# Nanobody variants against a SnoaL-like protein

The surface covered by this nanobody was a largely helical face of a SnoaL-like domain-containing protein from Actinomycetota. Glycines and alanines lay among larger hydrophobic side chains there, with acidic residues on the face and in a neighbouring loop. All structures and binding outcomes described here were computed, and none was measured.

Target sequence: MTSPLAVITSYFEALEAGDFATVAAMLADDVVWHQPGANRFSGTHHGSAAVGEMIGGMMTVSEGTFALRRNAPLMVNGSVVAAPVRWTARRAGAEMDGVGVDLMRVEDGEVAEVWLFTADPAEEDAFWGSASAGTR

Starting nanobody sequence: EVQLVESGGGLVQPGGSLRLSCAASGFYFEFFTMSWVRQAPGKGLEWVATITGFKGKTDYVDSVKGRFTISRDNAKKSLYLQMNSLRAEDTAVYYCAKLGFLYGEYDYRGQGTLVTVSS

A model of the two together, with the target as the first chain:
Amino acid sequence: MTSPLAVITSYFEALEAGDFATVAAMLADDVVWHQPGANRFSGTHHGSAAVGEMIGGMMTVSEGTFALRRNAPLMVNGSVVAAPVRWTARRAGAEMDGVGVDLMRVEDGEVAEVWLFTADPAEEDAFWGSASAGTR
Amino acid sequence: EVQLVESGGGLVQPGGSLRLSCAASGFYFEFFTMSWVRQAPGKGLEWVATITGFKGKTDYVDSVKGRFTISRDNAKKSLYLQMNSLRAEDTAVYYCAKLGFLYGEYDYRGQGTLVTVSS
């Protein structure tokens, strides 16, 4: 039996190594991912393809510098794991060094639902920028 | 800047095979859904096949199911279309297309590669 702790430990090991193929394999096909704040990435992303596109957008905005890692031990309650995290990113004229929590529900050995929490929503919203309808 | 460059088109007899390639650059290829679309002479664009980012799930227009296979190589930032059992109605310019909209962009596509299926 793969515990939620073991699943999320493996998830962060892959993420911290930049192994996005393994990260993708660990997400349920129908994963639900909740981004905080009022920025272009904010809101609920349904399905692993949408999550991938969100990450691709974050890498694009940050010119490849977006990095997220654990900064304290994982905490478990039943099927839900709380992961204290730190992320850094840079783009022209801006940088972000934030902390927060990823709350991750595990189902059938896969990540089924994620809520990201940020300690400073204003910093994160300013870095990512506002959602612009119909930008082409 | 996003660039998509198709290759591999040519003249082939009915029943033959071709493999199309698309070299991608200027974006984090592995995260984005990619498609092949085609335009037959005098016709509009027709969606052919899609492969998602991340998990690589595929879908095809009914007329090519069982004959065409879309694939991707994320390390090489390349998209492929293996076309088997080609028919005259497959004659078209084939375009590689990026279907992300994260920057407000709806589509990017390359210049295309011509496939002609003729006796």

Residues are numbered sequentially along each chain, not by an antibody scheme. In the starting design, the binder's CDR1 lay along the helix bearing target G52, E53 and G56, while CDR2 reached target A24, L27 and D29. Each mutant was made from and compared with the best design so far, called the parent.

## L102E

Binder L102, in CDR3, only grazed target R40 and F41. With glutamate there, the mutant was predicted to bind far more tightly and became the parent. E102 formed a hydrogen bond to the backbone of target S132. A carboxylate probably suited this polar edge, where it could accept a hydrogen bond and sit near the positive charge of R40.

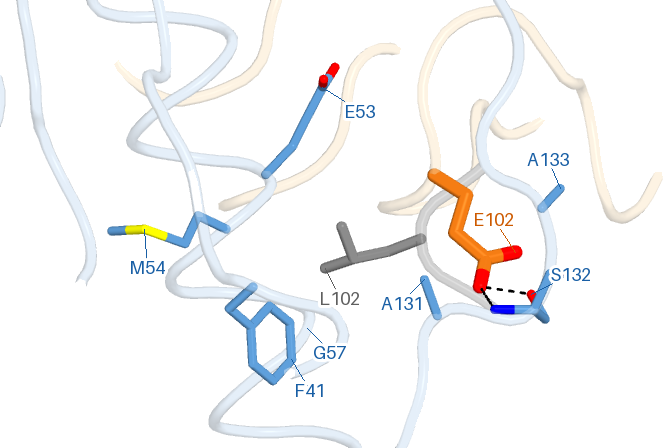
L102E, with the old side chain in gray, the new one in orange and target residues, including F41, A131 and S132, in blue. Dashes in these pictures mark polar contacts in a single prediction; the description keeps to bonds found in a majority of the models.

## F54E

In CDR2, binder F54 rested against target A24, L27, G52 and I55. The glutamate mutant was predicted to bind far worse, and F54 stayed. E54 lay against target F20, A21 and A24, having left the rest of the original patch. The likely cost was trading a hydrophobic side chain for a charge that this nonpolar surface could not compensate.

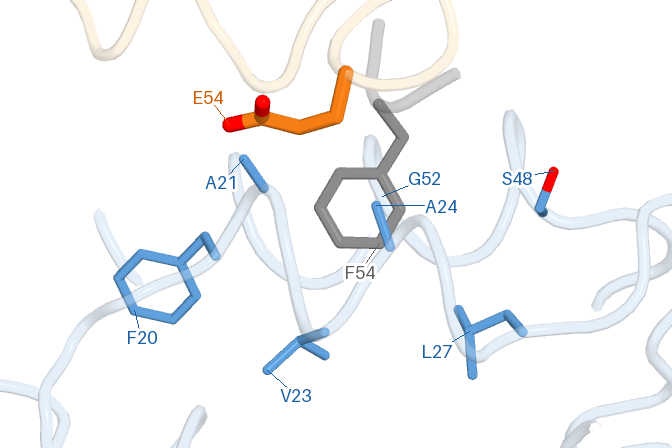
F54E beside target F20, A21, A24, L27 and G52.

## L99K

Binder L99, in CDR3, made only marginal contact with target E53. The lysine mutant was predicted to bind better, so L99K joined L102E in the parent. K99 settled against E53, and its positive charge plausibly complemented that acid. Elsewhere, binder K55 gained packing against target D29 and a salt bridge to target E110, while leaving target A25.

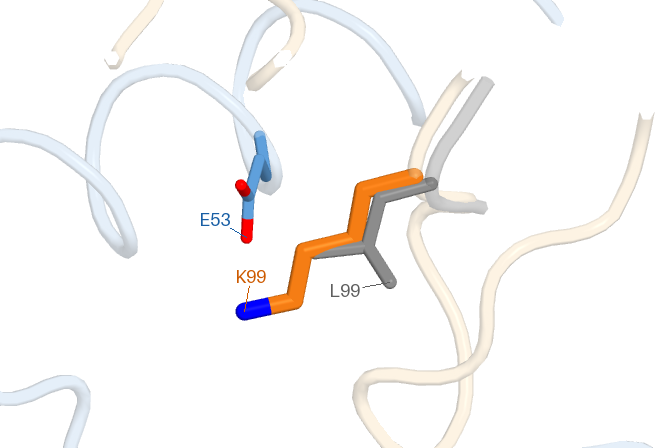
L99K next to target E53.

## Y28I

Binder Y28, in CDR1, lay against target M59 and T60 and hydrogen-bonded to the backbone of target G64. Isoleucine gave a mutant predicted to bind far more weakly, which was set aside. I28 held only M59, and binder K55 lost its packing on target D29 and its salt bridge to target E110. Shorter and lacking a hydroxyl, isoleucine probably could not span the helix and adjoining loop as tyrosine had.

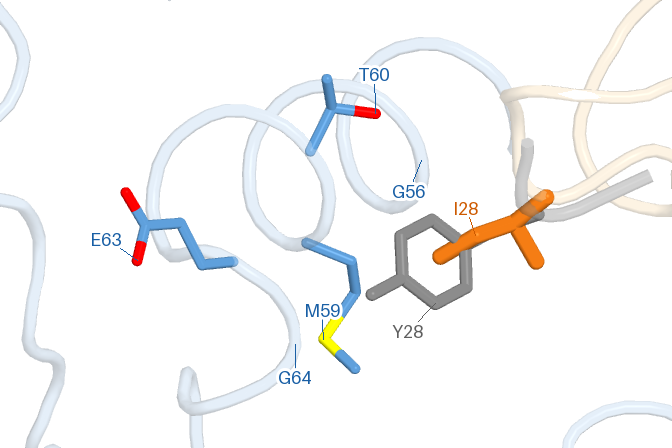
Y28I with target M59, T60, E63 and G64.

## F101L

The ring of binder F101, in CDR3, covered target F41, G57 and T60. The leucine mutant was predicted to bind worse and was not kept. L101 had no persistent contact with the target, and binder K55 shifted its packing from target D29 to A25. Hydrophobicity alone seemed insufficient here, perhaps because reaching this surface took a longer, flatter side chain.

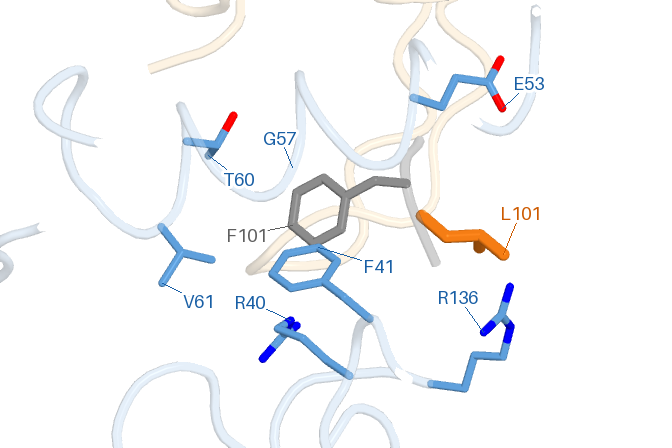
F101L near target F41, G57, T60 and V61.

## T33S/K99L/E102D

Binder T33 hydrogen-bonded to target E53, and binder K99 lay against the same residue. In this parent, binder E102 formed a salt bridge with target R40 as well as its bond to the target S132 backbone. Together, the mutations gave a design predicted to bind far worse, and none was retained.

S33 still hydrogen-bonded to E53, but L99 had no lasting contact, and D102 only brushed target R40, A131 and S132. K99L undid an earlier gain and probably contributed. Aspartate may also have been too short to replace glutamate, although its effect was not isolated.

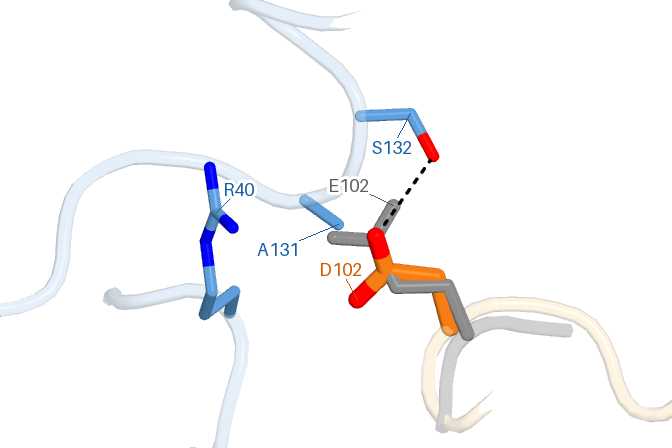
E102D with target R40, A131 and S132.

## Y28T/E102T/Y103K

Binder Y28 engaged target M59, T60 and G64, binder E102 bonded to target R40 and S132, and binder Y103 skimmed target A131 and S132. This mutant was predicted to bind far more weakly, leaving the parent unchanged.

T28 made only faint contact with target G56 and M59, as did T102 with S132, and K103 found no stable partner. Binder F101 gained contact with target R40. The lost interactions at positions 28 and 102 offered a likely explanation, but the penalty could not be divided among the mutations.

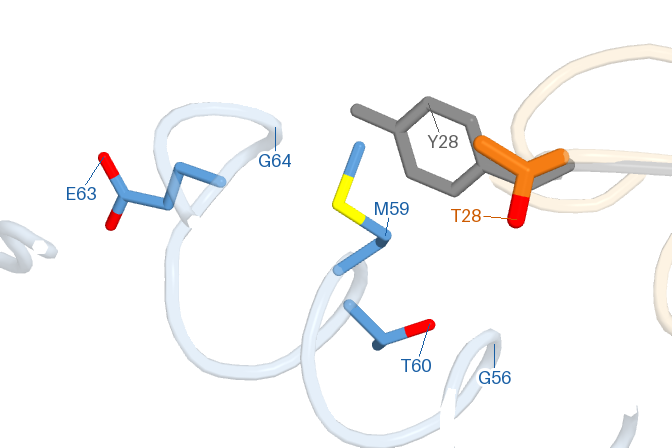
Y28T beside target G56, M59, T60 and G64.

## F31W

Binder F31, in CDR1, nestled against target F20, G52, I55, G56 and M59, and its backbone hydrogen-bonded to that of target E53. With tryptophan, the nanobody was predicted to bind worse, so F31 remained.

W31 kept most of the packing but lost M59 and the backbone bond. Binder F54 also moved off target L27, G52 and I55 and onto target F20 and A21. This suggested that the larger ring crowded a surface shared by CDR1 and CDR2.

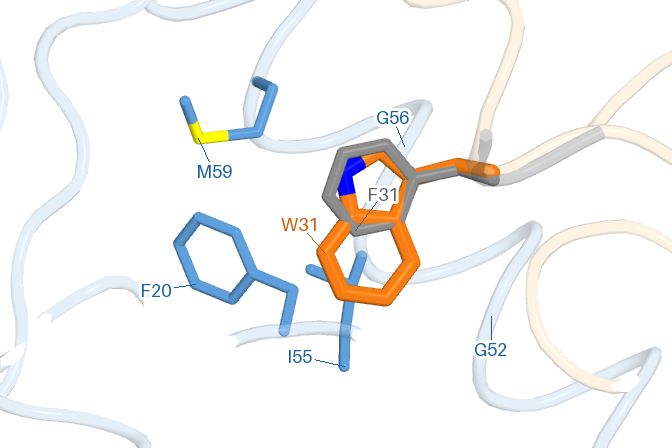
F31W among target F20, G52, I55, G56 and M59.

## F31L

Leucine next replaced binder F31 on the patch between target F20 and the helix from G52 to M59. The mutant was predicted to bind more weakly and was dropped. L31 retained target F20, I55 and G56 but lost G52, M59 and the backbone bond to E53, and binder K55 no longer packed against target D29. Glycines leave the helix backbone exposed, and a flat ring probably covered it better than a branched side chain.

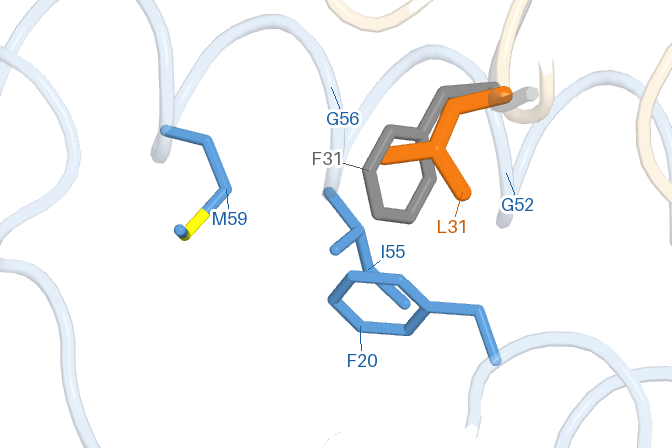
F31L with target F20, G52, I55, G56 and M59.

## K99Y

Binder K99 lay alongside target E53. The tyrosine mutant was predicted to bind far worse, and lysine was kept. Y99 scarcely reached E53, while packing was lost between binder K55 and target D29 and between binder F101 and target T60. Tyrosine removed the positive charge beside the acid, and its bulk may also have disturbed CDR3.

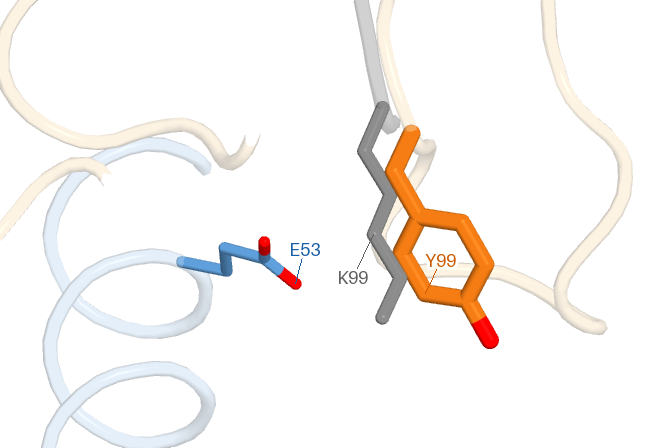
K99Y beside target E53.

## F101S

Serine replaced binder F101, which had contacted target F41, G57 and T60. Predicted to bind far more weakly, this mutant went no further. S101 merely grazed target E53, binder K99 lost its packing on that residue, and binder K55 lost its packing on target D29. The penalty exceeded that of leucine, consistent with a need for both size and hydrophobicity.

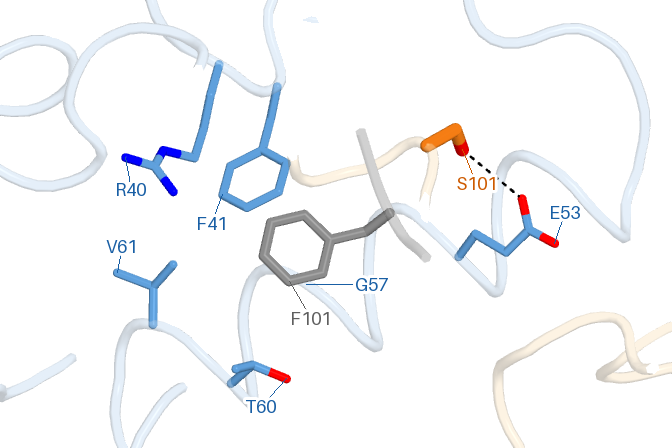
F101S near target F41, E53, G57 and T60.

## F31Q/F32L/E102M

Binder F31 covered the patch around target F20 and I55, binder F32 rested on target G56, and binder E102 bonded to target R40 and S132. The combination was predicted to bind far worse and was discarded. The nanobody could not be placed reliably on the target, so no new contacts were available to explain the result. Removing aromatic packing and a salt bridge together was a plausible cause.

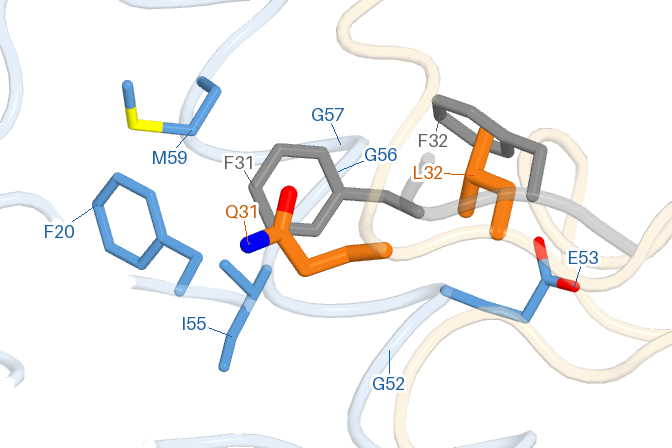
F31Q and F32L with target F20, G52, E53, I55, G56 and M59.

## F54W/K99L/Y103K

In the parent, binder F54 contacted target A24, L27, S48, G52 and I55. Binder K99 met target E53, and binder Y103 lightly touched target A131 and S132. The mutant was predicted to bind far more weakly, so the parent stood.

W54 kept most of its patch, exchanging target S48 for V51. L99 hardly touched E53, K103 made no sustained contact, and binder K55 lost its packing on target D29 and its salt bridge to target E110. Reverting position 99 probably accounted for part of the decline, while the separate effects of W54 and K103 remained unknown.

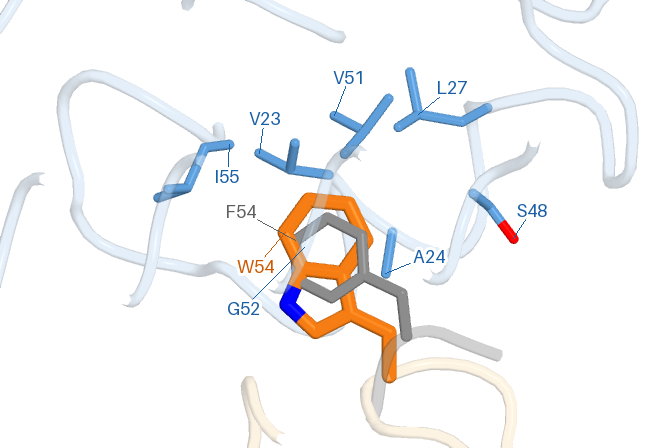
F54W among target A24, L27, S48, V51, G52 and I55.

## T33P

Binder T33, in CDR1, formed a hydrogen bond with target E53. Proline produced a mutant predicted to bind worse, and threonine stayed. P33 lay against E53 without bonding to it, and binder K99 lost its packing there. Proline has neither a hydroxyl nor a backbone NH, so it probably left the target's carboxylate short of a hydrogen-bond donor.

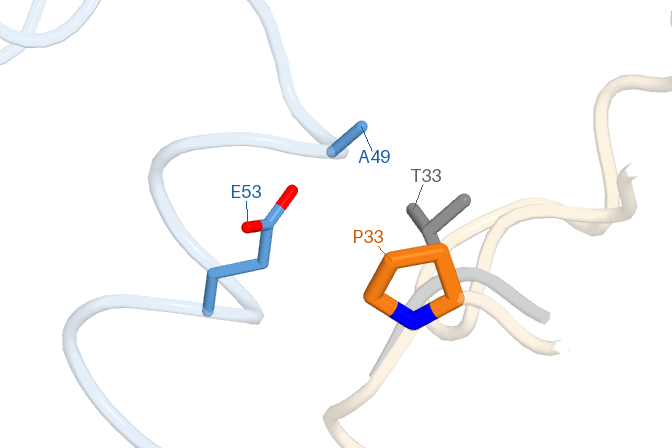
T33P with target A49 and E53.

## F31Q

Glutamine was introduced alone at binder F31, whose ring had covered target F20, G52, I55, G56 and M59. The mutant was predicted to bind far worse and was not carried forward. Q31 retained only G56, and binder K55 lost its salt bridge to target E110. The penalty was larger than with leucine or tryptophan, suggesting that this patch needed hydrophobicity first and a matching shape second.

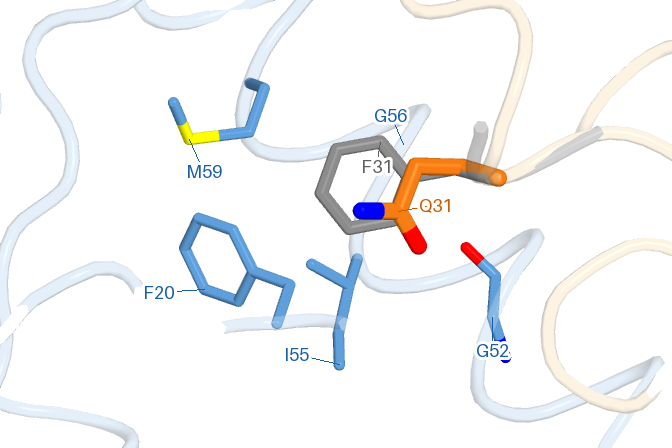
F31Q beside target F20, G52, I55, G56 and M59.

## F54L/K57R/Y103R

Binder F54 rested on target A24, L27, S48, G52 and I55, binder K57 formed a salt bridge with target D29, and binder Y103 brushed target A131 and S132. This mutant was predicted to bind more tightly, and all three mutations were kept.

L54 sat against target A24, V51 and G52, R57 preserved the salt bridge, and R103 had no stable contact. Binder K55 gained a hydrogen bond to the target A24 backbone, and binder F101 reached target V61. In exchange, binder F31 lost target G52, and K55 lost its salt bridge to target E110. A smaller hydrophobic residue may have let CDR2 settle differently, but the contacts did not clearly explain the gain, and no single mutation could be credited.

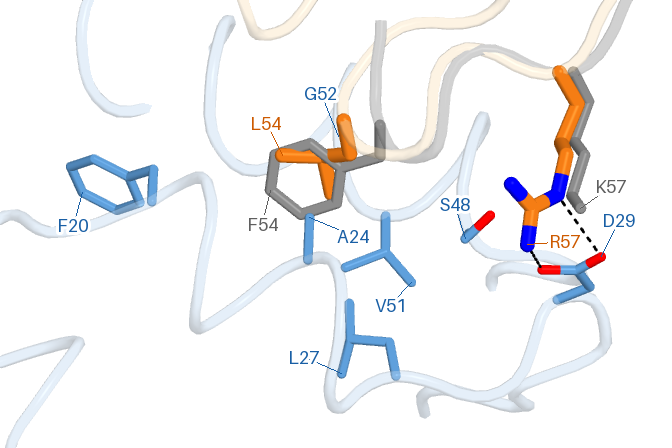
F54L and K57R with target A24, L27, D29, V51 and G52.

## The design carrying F54L/K57R/L99K/L102E/Y103R

This last mutant was the best overall. It was predicted to bind far better than the starting nanobody, and its interface was modelled with confidence. In that model, binder K99 formed a salt bridge with target E53, while binder E102 paired with target R40 and lay against target A131.

Final nanobody sequence: EVQLVESGGGLVQPGGSLRLSCAASGFYFEFFTMSWVRQAPGKGLEWVATITGLKGRTDYVDSVKGRFTISRDNAKKSLYLQMNSLRAEDTAVYYCAKKGFERGEYDYRGQGTLVTVSS

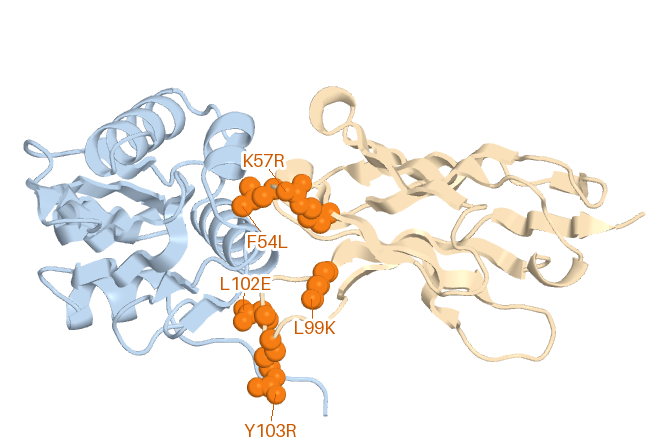
The whole final complex, with the target in pale blue, the binder in pale orange and the side chains that differ from the start as orange spheres.

## What this target wanted from a binder

The predictions favored aromatic side chains along the target's glycine-bearing helix. Binder Y28 combined packing on target M59 and T60 with a hydrogen bond to the G64 backbone. Binder F31 covered target F20, I55 and G56, and binder F101 covered target F41, G57, T60 and V61. Binder position 54 appeared to need a hydrophobic residue near target A24 and G52, either phenylalanine or, in the one combination tried, leucine.

Around this core, the predictions favored complementary polar groups on the binder: a hydrogen-bond donor at 33 and lysine at 99 for target E53, and glutamate at 102 for target R40. Every parent also had basic residues at 55 and 57 facing target D29, although removing those charges was never tested.

The binder changes to avoid, by these predictions, were polar residues at 31 or 101, an acid at 54, aliphatic replacements for the rings at 28, 31 and 101, tryptophan at 31, proline at 33, and leucine or tyrosine at 99.